# Reading mutations in a nanobody against a cupin domain

Target, a cupin type-2 domain-containing protein from the Parcubacteria group: MYQRGFYRTMDKDQIFAEIKKEGFSPMYFSVPAGFEYPTHSHETRKLLVFLDGTMTVKVGDETFHCGPRDRILIPGNIHHSAIVGNNGCNFFWSEKI

Starting nanobody, the binder: QVQLVESGGGVVQPGRSLRLSCAASGSTDRIALAGWYRQAPGKQRELVASIIVEDGTINYADSVKGRFTISRDNSKNTMYLQMNSLKPEDTAVYYCYALTLESYGGRLRDTKNYWGQGTQVTVSS

In silico complex, binder last:
């Protein structure tokens, strides 16, 4: 489930707090350009929330071009992959508590 | 903190092989992502090969697939890049990269990026 601009009115600290209220445990990542996460799956639900830069995320057969203040919820046990954009990507990676 | 030190660079003829080493020291048990980047003169730094430490997933840039192999020796905290069938376009400074998980109050909340100083690889006849 992809939601563009879901956090558009919030700064990093407000987003962190909001993710925790939703029952996730956020971790901040800053990943350099071109880093790829090959196709894989996990049992747990993942929430990615984007702060700066871009990431292209494929979930099953769907492709999402994620950017600042976007969120994507990756269901458990679904194949997904990602590639970090040309300017890197700063984001929160989260699992359900 | 983590320190990364590359070695194994040099000048070789096309078609030859080199093996790069990246020795890691410090809080190496916290490394979650690792890999090799390279930067040719006048170009941006680009990913060559990467490892996701948790499950061992490996990825390569298209330009090096089938020629380069990334590997790790956990007993030595060392990552390797075996570079076969080298081409002039592989000429670059090669950088070791690692990302660590950081914790606050016993919970993981942040990450840090670390880069080596780089090792020069020159492929020319």
């Amino acid at each position: 489930m992809y939601q563009r601009g879901f956090y558009r009115t919030m700064d990093k600290d407000q987003i962190f707090a909001e993710i925790k209220k939703e029952g996730f445990s956020p971790m901040y990542f800053s990943v350099p350009a071109g880093f790829e996460y090959p196709t894989h799956s996990h049992e747990t639900r993942k929430l990615l929330v984007f702060l700066d830069g871009t990431m292209t995320v494929k979930v099953g057969d769907e492709t999402f071009h994620c950017g600042p203040r976007d969120r994507i919820l990756i269901p458990g046990n679904i194949h997904h992959s990602a590639i970090v954009g040309n300017n890197g990507c700063n984001f929160f990676w989260s699992e359900k508590i | 903190q983590v320190q990364l030190v590359e070695s194994g660079g040099g000048v070789v003829q096309p078609g030859r092989s080199l093996r790069l080493s990246c020795a890691a020291s410090g809080s190496t048990d916290r490394i979650a992502l690792a890999g090799w980047y390279r930067q040719a003169p006048g170009k941006q730094r680009e990913l060559v090969a990467s490892i996701i430490v948790e499950d061992g997933t490996i990825n390569y840039a298209d330009s090096v697939k089938g020629r380069f192999t990334i590997s790790r020796d956990n007993s030595k905290n060392t990552m390797y890049l075996q570079m076969n069938s080298l081409k002039p376009e592989d000429t670059a400074v090669y950088y070791c990269y690692a990302l660590t998980l950081e914790s606050y109050g016993g919970r993981l909340r942040d990450t840090k990026n670390y880069w080596g100083q780089g090792t020069q690889v020159t492929v020319s006849s």

The site spans target Met27 to His42, a stretch of strands and loops containing several aromatic residues. Numbering runs sequentially along each chain and follows no antibody scheme. All structures and binding effects here are predicted by computation, not measured in a laboratory. Each mutant is made from, and compared with, the best design so far, called the parent sequence.

## Mutant 1

Q: What does Y97M do in the binder's CDR3?

A: It is expected to reduce affinity, and the parent sequence stays. Tyr97 lies against target Pro32 and Phe35, whereas the methionine mutant cannot be placed reliably. A flexible chain may be a poor substitute for a flat ring between these cyclic side chains.

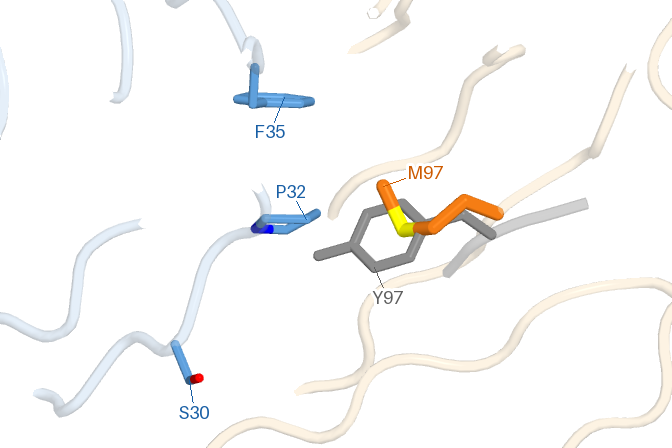
Y97M near target Ser30, Pro32 and Phe35, with the old side chain gray, the new one orange and target residues blue. Each close-up shows one of several predicted models, with close polar atoms joined by dashes; the text goes by what most predictions agree on, which may be fewer bonds.

## Mutant 2

Q: How does L33M+T57S, in CDR1 and CDR2, fare?

A: The pair is expected to enhance affinity and becomes the parent sequence. Leu33 touches only target Phe35, while Met33 also reaches Val31 and Tyr37. Ser57 keeps threonine's contact with target Pro38. Binder Ser50 gains a hydrogen bond to the target's Glu36 backbone, and binder Ile52 meets Phe35. Broader packing may help, but neither mutation can be credited alone.

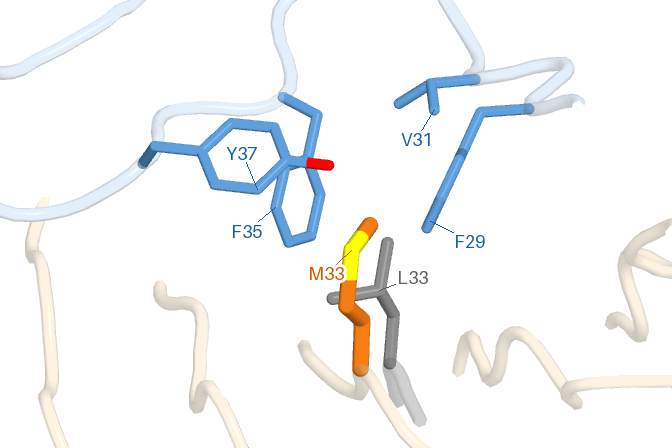
L33M beside target Val31, Phe35 and Tyr37.

## Mutant 3

Q: What follows from L108F in CDR3?

A: Enhanced affinity is expected, so Phe108 is carried forward. Leucine touches target Phe16, and phenylalanine adds Lys12, Tyr28 and Phe92. The larger ring probably covers more of this aromatic patch.

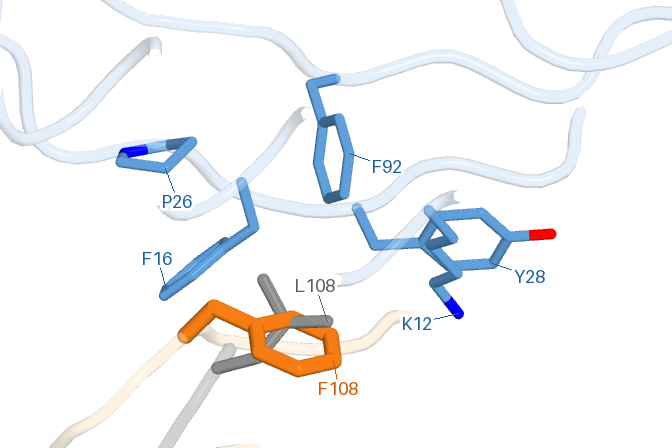
L108F with target Lys12, Phe16, Tyr28 and Phe92.

## Mutant 4

Q: M33L+N59L+D110H changes all three CDRs. What happens?

A: This mutant is expected to enhance affinity and becomes the parent sequence. Leu33 keeps target Phe35 and Tyr37 but releases Val31. Leu59 gives up asparagine's hydrogen bond to target Glu36 while still lying against Glu36 and Pro38. His110 rests on target Tyr28, which aspartate only grazes.

Elsewhere, binder Tyr37 shifts from target Pro32 to Phe35, binder Ile52 trades Phe35 for His40, and binder Phe108 leaves Tyr28. Better packing may outweigh the lost hydrogen bond, though each mutation's share is unknown.

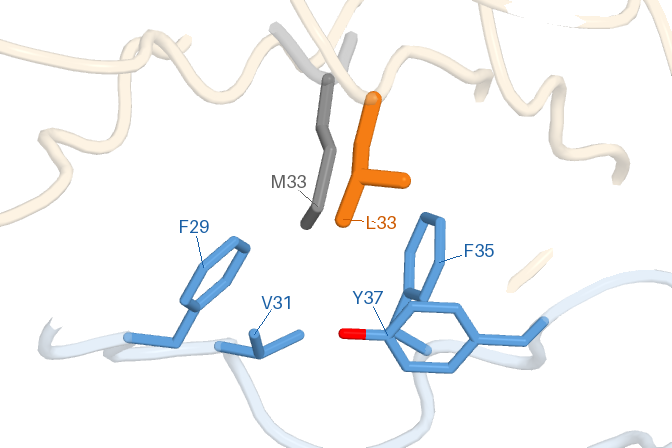
M33L beside target Val31, Phe35 and Tyr37.

## Mutant 5

Q: What is the effect of F108Y+H110V+T111F in CDR3?

A: It is expected to reduce affinity sharply and is dropped. In the parent sequence, Phe108 touches target Lys12, Phe16 and Phe92, and His110 touches Tyr28. Thr111 lies against target Phe29 and hydrogen-bonds to the backbones of Tyr28 and Ser30. The mutant has no dependable binding mode, perhaps because a bulky ring at 111 crowds the paired backbones.

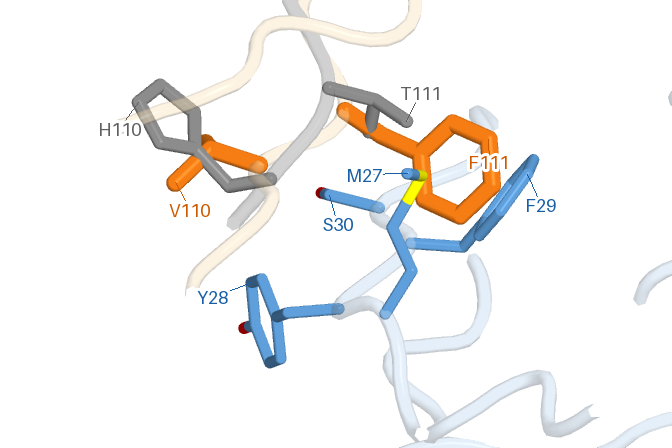
T111F and H110V, overlaid on the parent pose, near target Tyr28, Phe29 and Ser30.

## Mutant 6

Q: How does L33F+S50Y+Y97N, one mutation per CDR, compare?

A: A large reduction in affinity is expected, so the parent sequence stands. All three original residues touch target Phe35, and Ser50 also hydrogen-bonds to the target's Glu36 backbone. No reliable complex emerges. Adding two rings while removing a third may spoil the fit around Phe35.

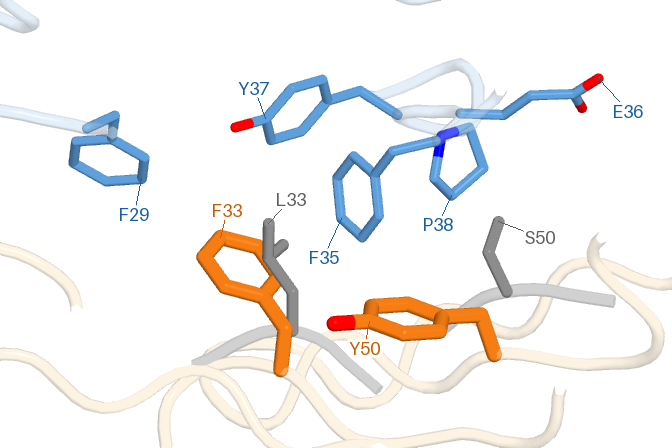
L33F and S50Y near target Phe35, Glu36 and Tyr37.

## Mutant 7

Q: What does L33M do on its own in CDR1?

A: Here it is expected to reduce affinity greatly, and Leu33 stays. Methionine adds target Val31 to leucine's contacts with Phe35 and Tyr37. However, binder Tyr37 loses target Phe35, and binder Ile52 loses target His40. Since the same mutation is part of the favorable mutant 2, its effect may depend on its neighbors, or T57S may account for that gain.

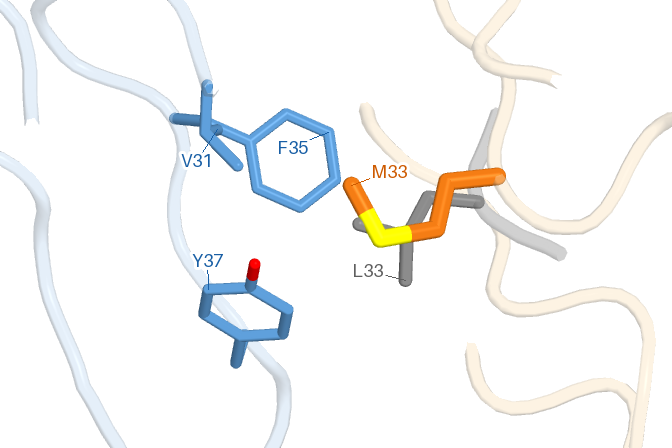
L33M with target Val31, Phe35 and Tyr37.

## Mutant 8

Q: What comes of H110M in CDR3?

A: Affinity is expected to fall steeply, so His110 is kept. Histidine lies against target Tyr28, while the methionine mutant has no trustworthy placement. Aspartate is tolerated here in earlier designs, so the position may prefer a compact, polar side chain without strictly needing a ring.

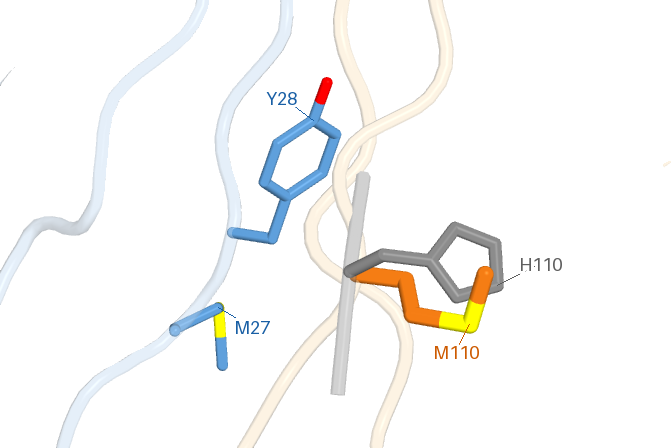
H110M, overlaid on the parent pose, beside target Met27 and Tyr28.

## Mutant 9

Q: How does S50G+Y97K+N113V, in CDR2 and CDR3, perform?

A: It is expected to reduce affinity greatly and is set aside. Its binding mode is uncertain. Glycine and valine lack the polar side chains of Ser50 and Asn113, which hydrogen-bond to the target backbone at Glu36 and Ser30. Lysine puts a charge where Tyr97 meets target Pro32 and Phe35. Any of these could be costly.

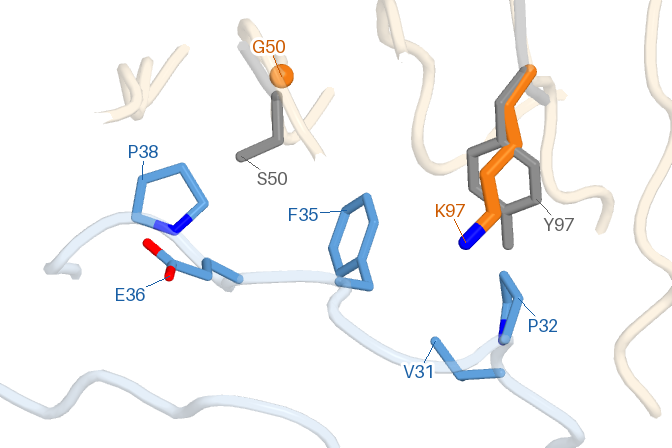
Y97K and S50G, overlaid on the parent pose, near target Pro32, Phe35 and Glu36.

## Mutant 10

Q: What results from I52M+S57G in CDR2 together with R107Y in CDR3?

A: The three are expected to reduce affinity markedly, and none is kept. Ile52 touches target Pro38 and His40, Ser57 touches Pro38, and Arg107 forms a salt bridge with target Asp13. The mutant cannot be positioned with confidence. Lost charge pairing or a looser CDR2 could be responsible.

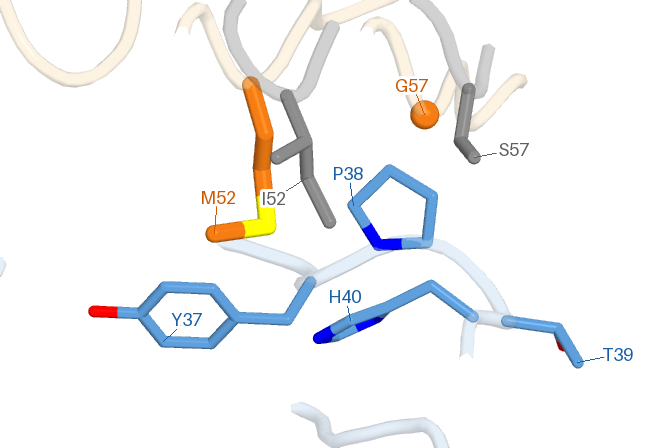
I52M and S57G near target Tyr37, Pro38 and His40.

## Mutant 11

Q: What does D55E do in CDR2?

A: This mutation is expected to enhance affinity and joins the parent sequence. Aspartate scarcely reaches target His40, whereas glutamate settles against it. Binder Ile52 also gains target Tyr37. The extra methylene probably supplies reach while preserving the negative charge.

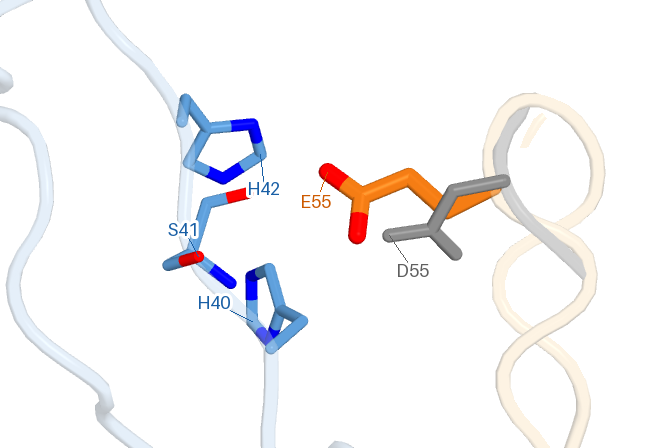
D55E beside target His40, Ser41 and His42.

## Mutant 12

Q: E55D+S57T+L59N restores three starting residues in CDR2. What follows?

A: Greatly reduced affinity is expected, and the parent sequence holds. Glu55 touches target His40, Ser57 touches Pro38, and Leu59 touches Glu36 and Pro38. The reverted mutant has no reliable placement. Mutant 11 suggests that shortening residue 55 contributes, but the other two effects cannot be separated.

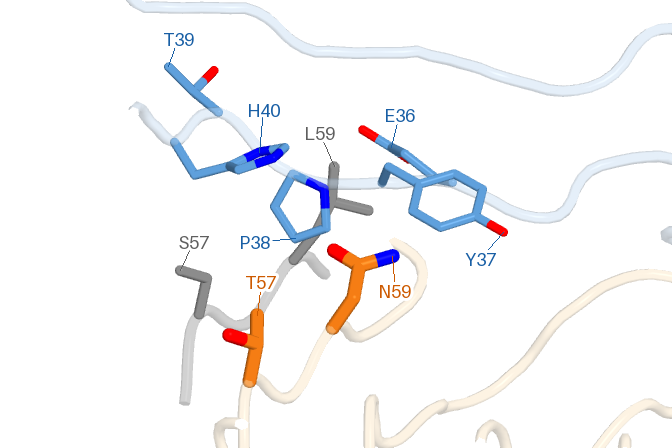
L59N and S57T near target Glu36, Pro38 and His40.

## Mutant 13

Q: How does S57A in CDR2 fare with L99F+R109T in CDR3?

A: The combination is expected to reduce affinity severely and is discarded. Ser57 meets target Pro38, Leu99 meets Phe29, and Arg109 pairs its backbone with that of target Tyr28. No dependable complex is modelled. Phe99 might crowd target Phe29, but the contacts do not identify a cause.

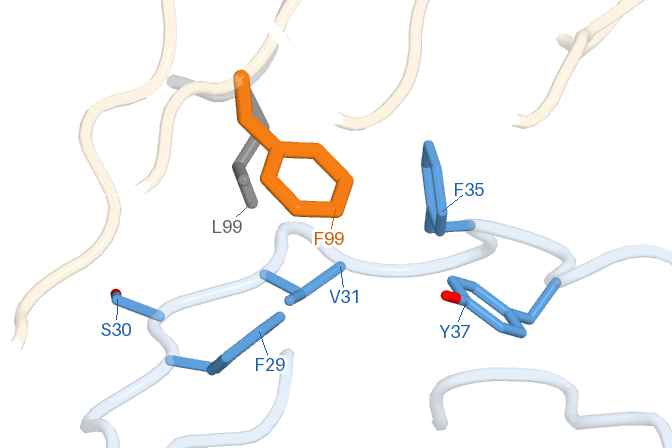
L99F near target Phe29, Phe35 and Tyr37.

## Mutant 14

Q: What is the effect of L33F+S57G in CDR1 and CDR2?

A: Affinity is expected to drop substantially, so neither is adopted. Phe33 keeps target Phe35 but loses leucine's contact with target Tyr37. Gly57 only brushes target Pro38, where serine packs. The rigid ring may fit less well, and glycine has no side chain to offer.

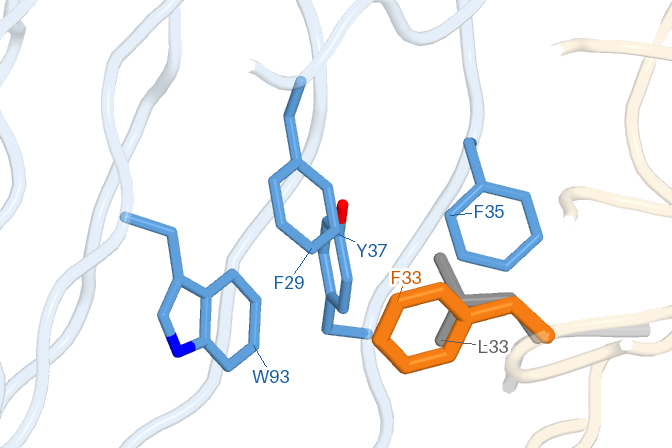
L33F with target Phe29, Phe35 and Tyr37.

## Mutant 15

Q: What happens with L33Y+N113H in CDR1 and CDR3?

A: This pair is expected to reduce affinity greatly and goes no further. Leu33 fits against target Phe35 and Tyr37, and Asn113 hydrogen-bonds to the target's Ser30 backbone. The mutant's placement is unreliable. Tyrosine may be too bulky, or histidine may miss asparagine's bonding geometry.

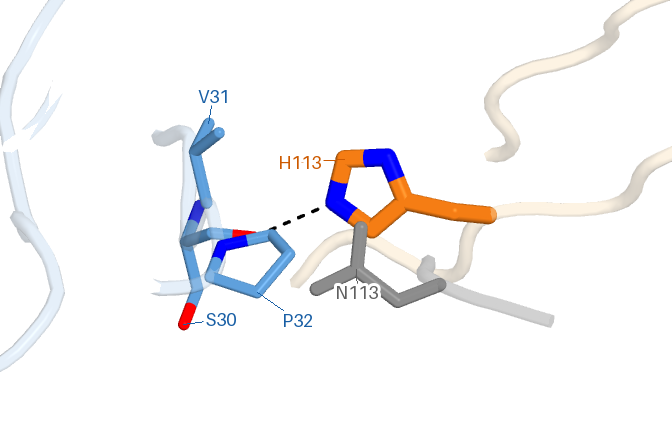
N113H beside target Ser30, Val31 and Pro32.

## Mutant 16

Q: How does I58P in CDR2 combine with Y97K+F108W in CDR3?

A: A steep loss of affinity is expected, leaving the parent sequence unchanged. Ile58 only skims target Pro38, and Phe108 by now has no consistent target contact, but Tyr97 lies against target Pro32 and Phe35. The mutant finds no convincing binding mode. Losing that ring is a plausible cause, although proline could also distort the binder's backbone.

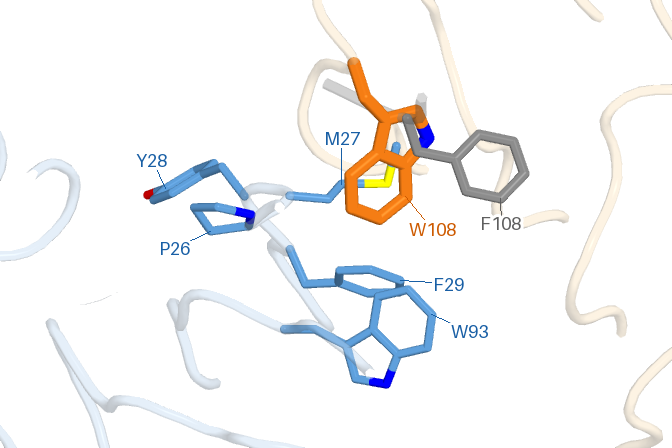
F108W, overlaid on the parent pose, near target Met27, Tyr28 and Trp93.

## Mutant 17

Q: What does R109W+H110F+N113L do in CDR3?

A: It is expected to reduce affinity sharply and is not retained. Arg109 and His110 engage target Tyr28 through backbone bonding and packing, respectively, while Asn113 bonds to the target's Ser30 backbone. No reliable complex results. Three hydrophobic replacements may suit this hydrogen-bonded strand edge poorly.

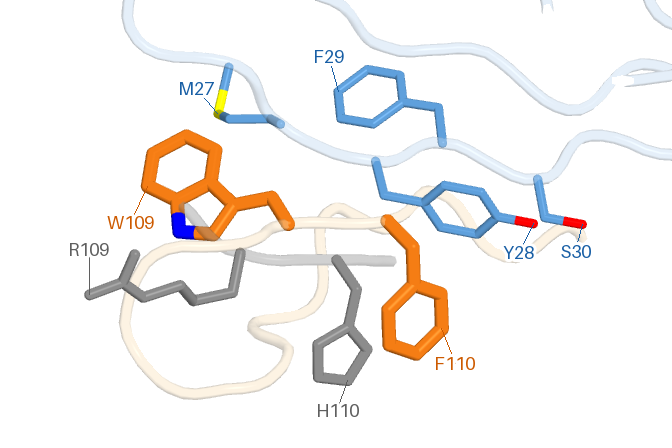
R109W and H110F near target Met27, Tyr28 and Phe29.

## Mutant 18

Q: What follows from E55S in CDR2?

A: Serine is expected to reduce affinity greatly, so Glu55 remains. Glutamate rests against target His40, while the mutant cannot be placed dependably. With aspartate tolerated earlier and glutamate preferred, both negative charge and reach may matter.

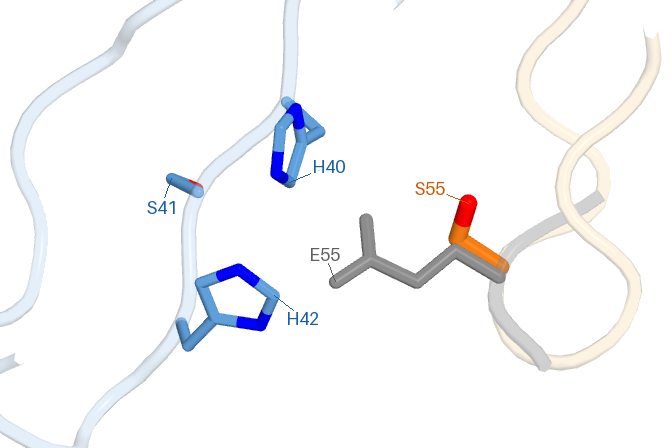
E55S, overlaid on the parent pose, beside target His40, Ser41 and His42.

## What this target wants

Mutant 11 is the best design overall: QVQLVESGGGVVQPGRSLRLSCAASGSTDRIALAGWYRQAPGKQRELVASIIVEEGSILYADSVKGRFTISRDNSKNTMYLQMNSLKPEDTAVYYCYALTLESYGGRFRHTKNYWGQGTQVTVSS

It differs from the start by D55E+T57S+N59L+L108F+D110H. Its interface is modelled with confidence, and it is expected to enhance affinity greatly over the starting nanobody.

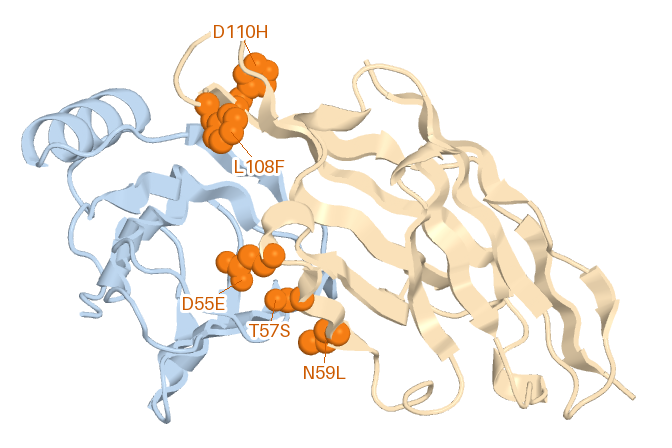
The final complex, with the target pale blue, the binder pale orange and side chains that differ from the start as orange spheres.

The predictions favor a close fit around target Phe35, supplied by the binder's Leu33, small polar Ser50, aromatic Tyr97, and framework Tyr37 and Leu47. Binder Tyr97 and Trp115 cover target Pro32. Along target Glu36 to His40, the favored CDR2 has aliphatic Ile52 and Leu59, small Ser57 and a long acidic side chain at 55.

At target Tyr28 to Ser30, the models favor hydrogen bonds to the backbone from binder Arg109, Thr111 and Asn113. Binder His110 rests on Tyr28, and binder Leu99 and Leu101 on Phe29. Phe108 helps when introduced but has no steady contact in the final model.

The predictions argue against methionine at binder positions 97 and 110, or at 33 in the final setting, and against serine at 55. Rings at 33, glycine at 57 and replacements for Asn113 also fare poorly, though only ever alongside other mutations. Added bulk or an extra contact is no sure predictor of higher affinity if neighboring contacts suffer.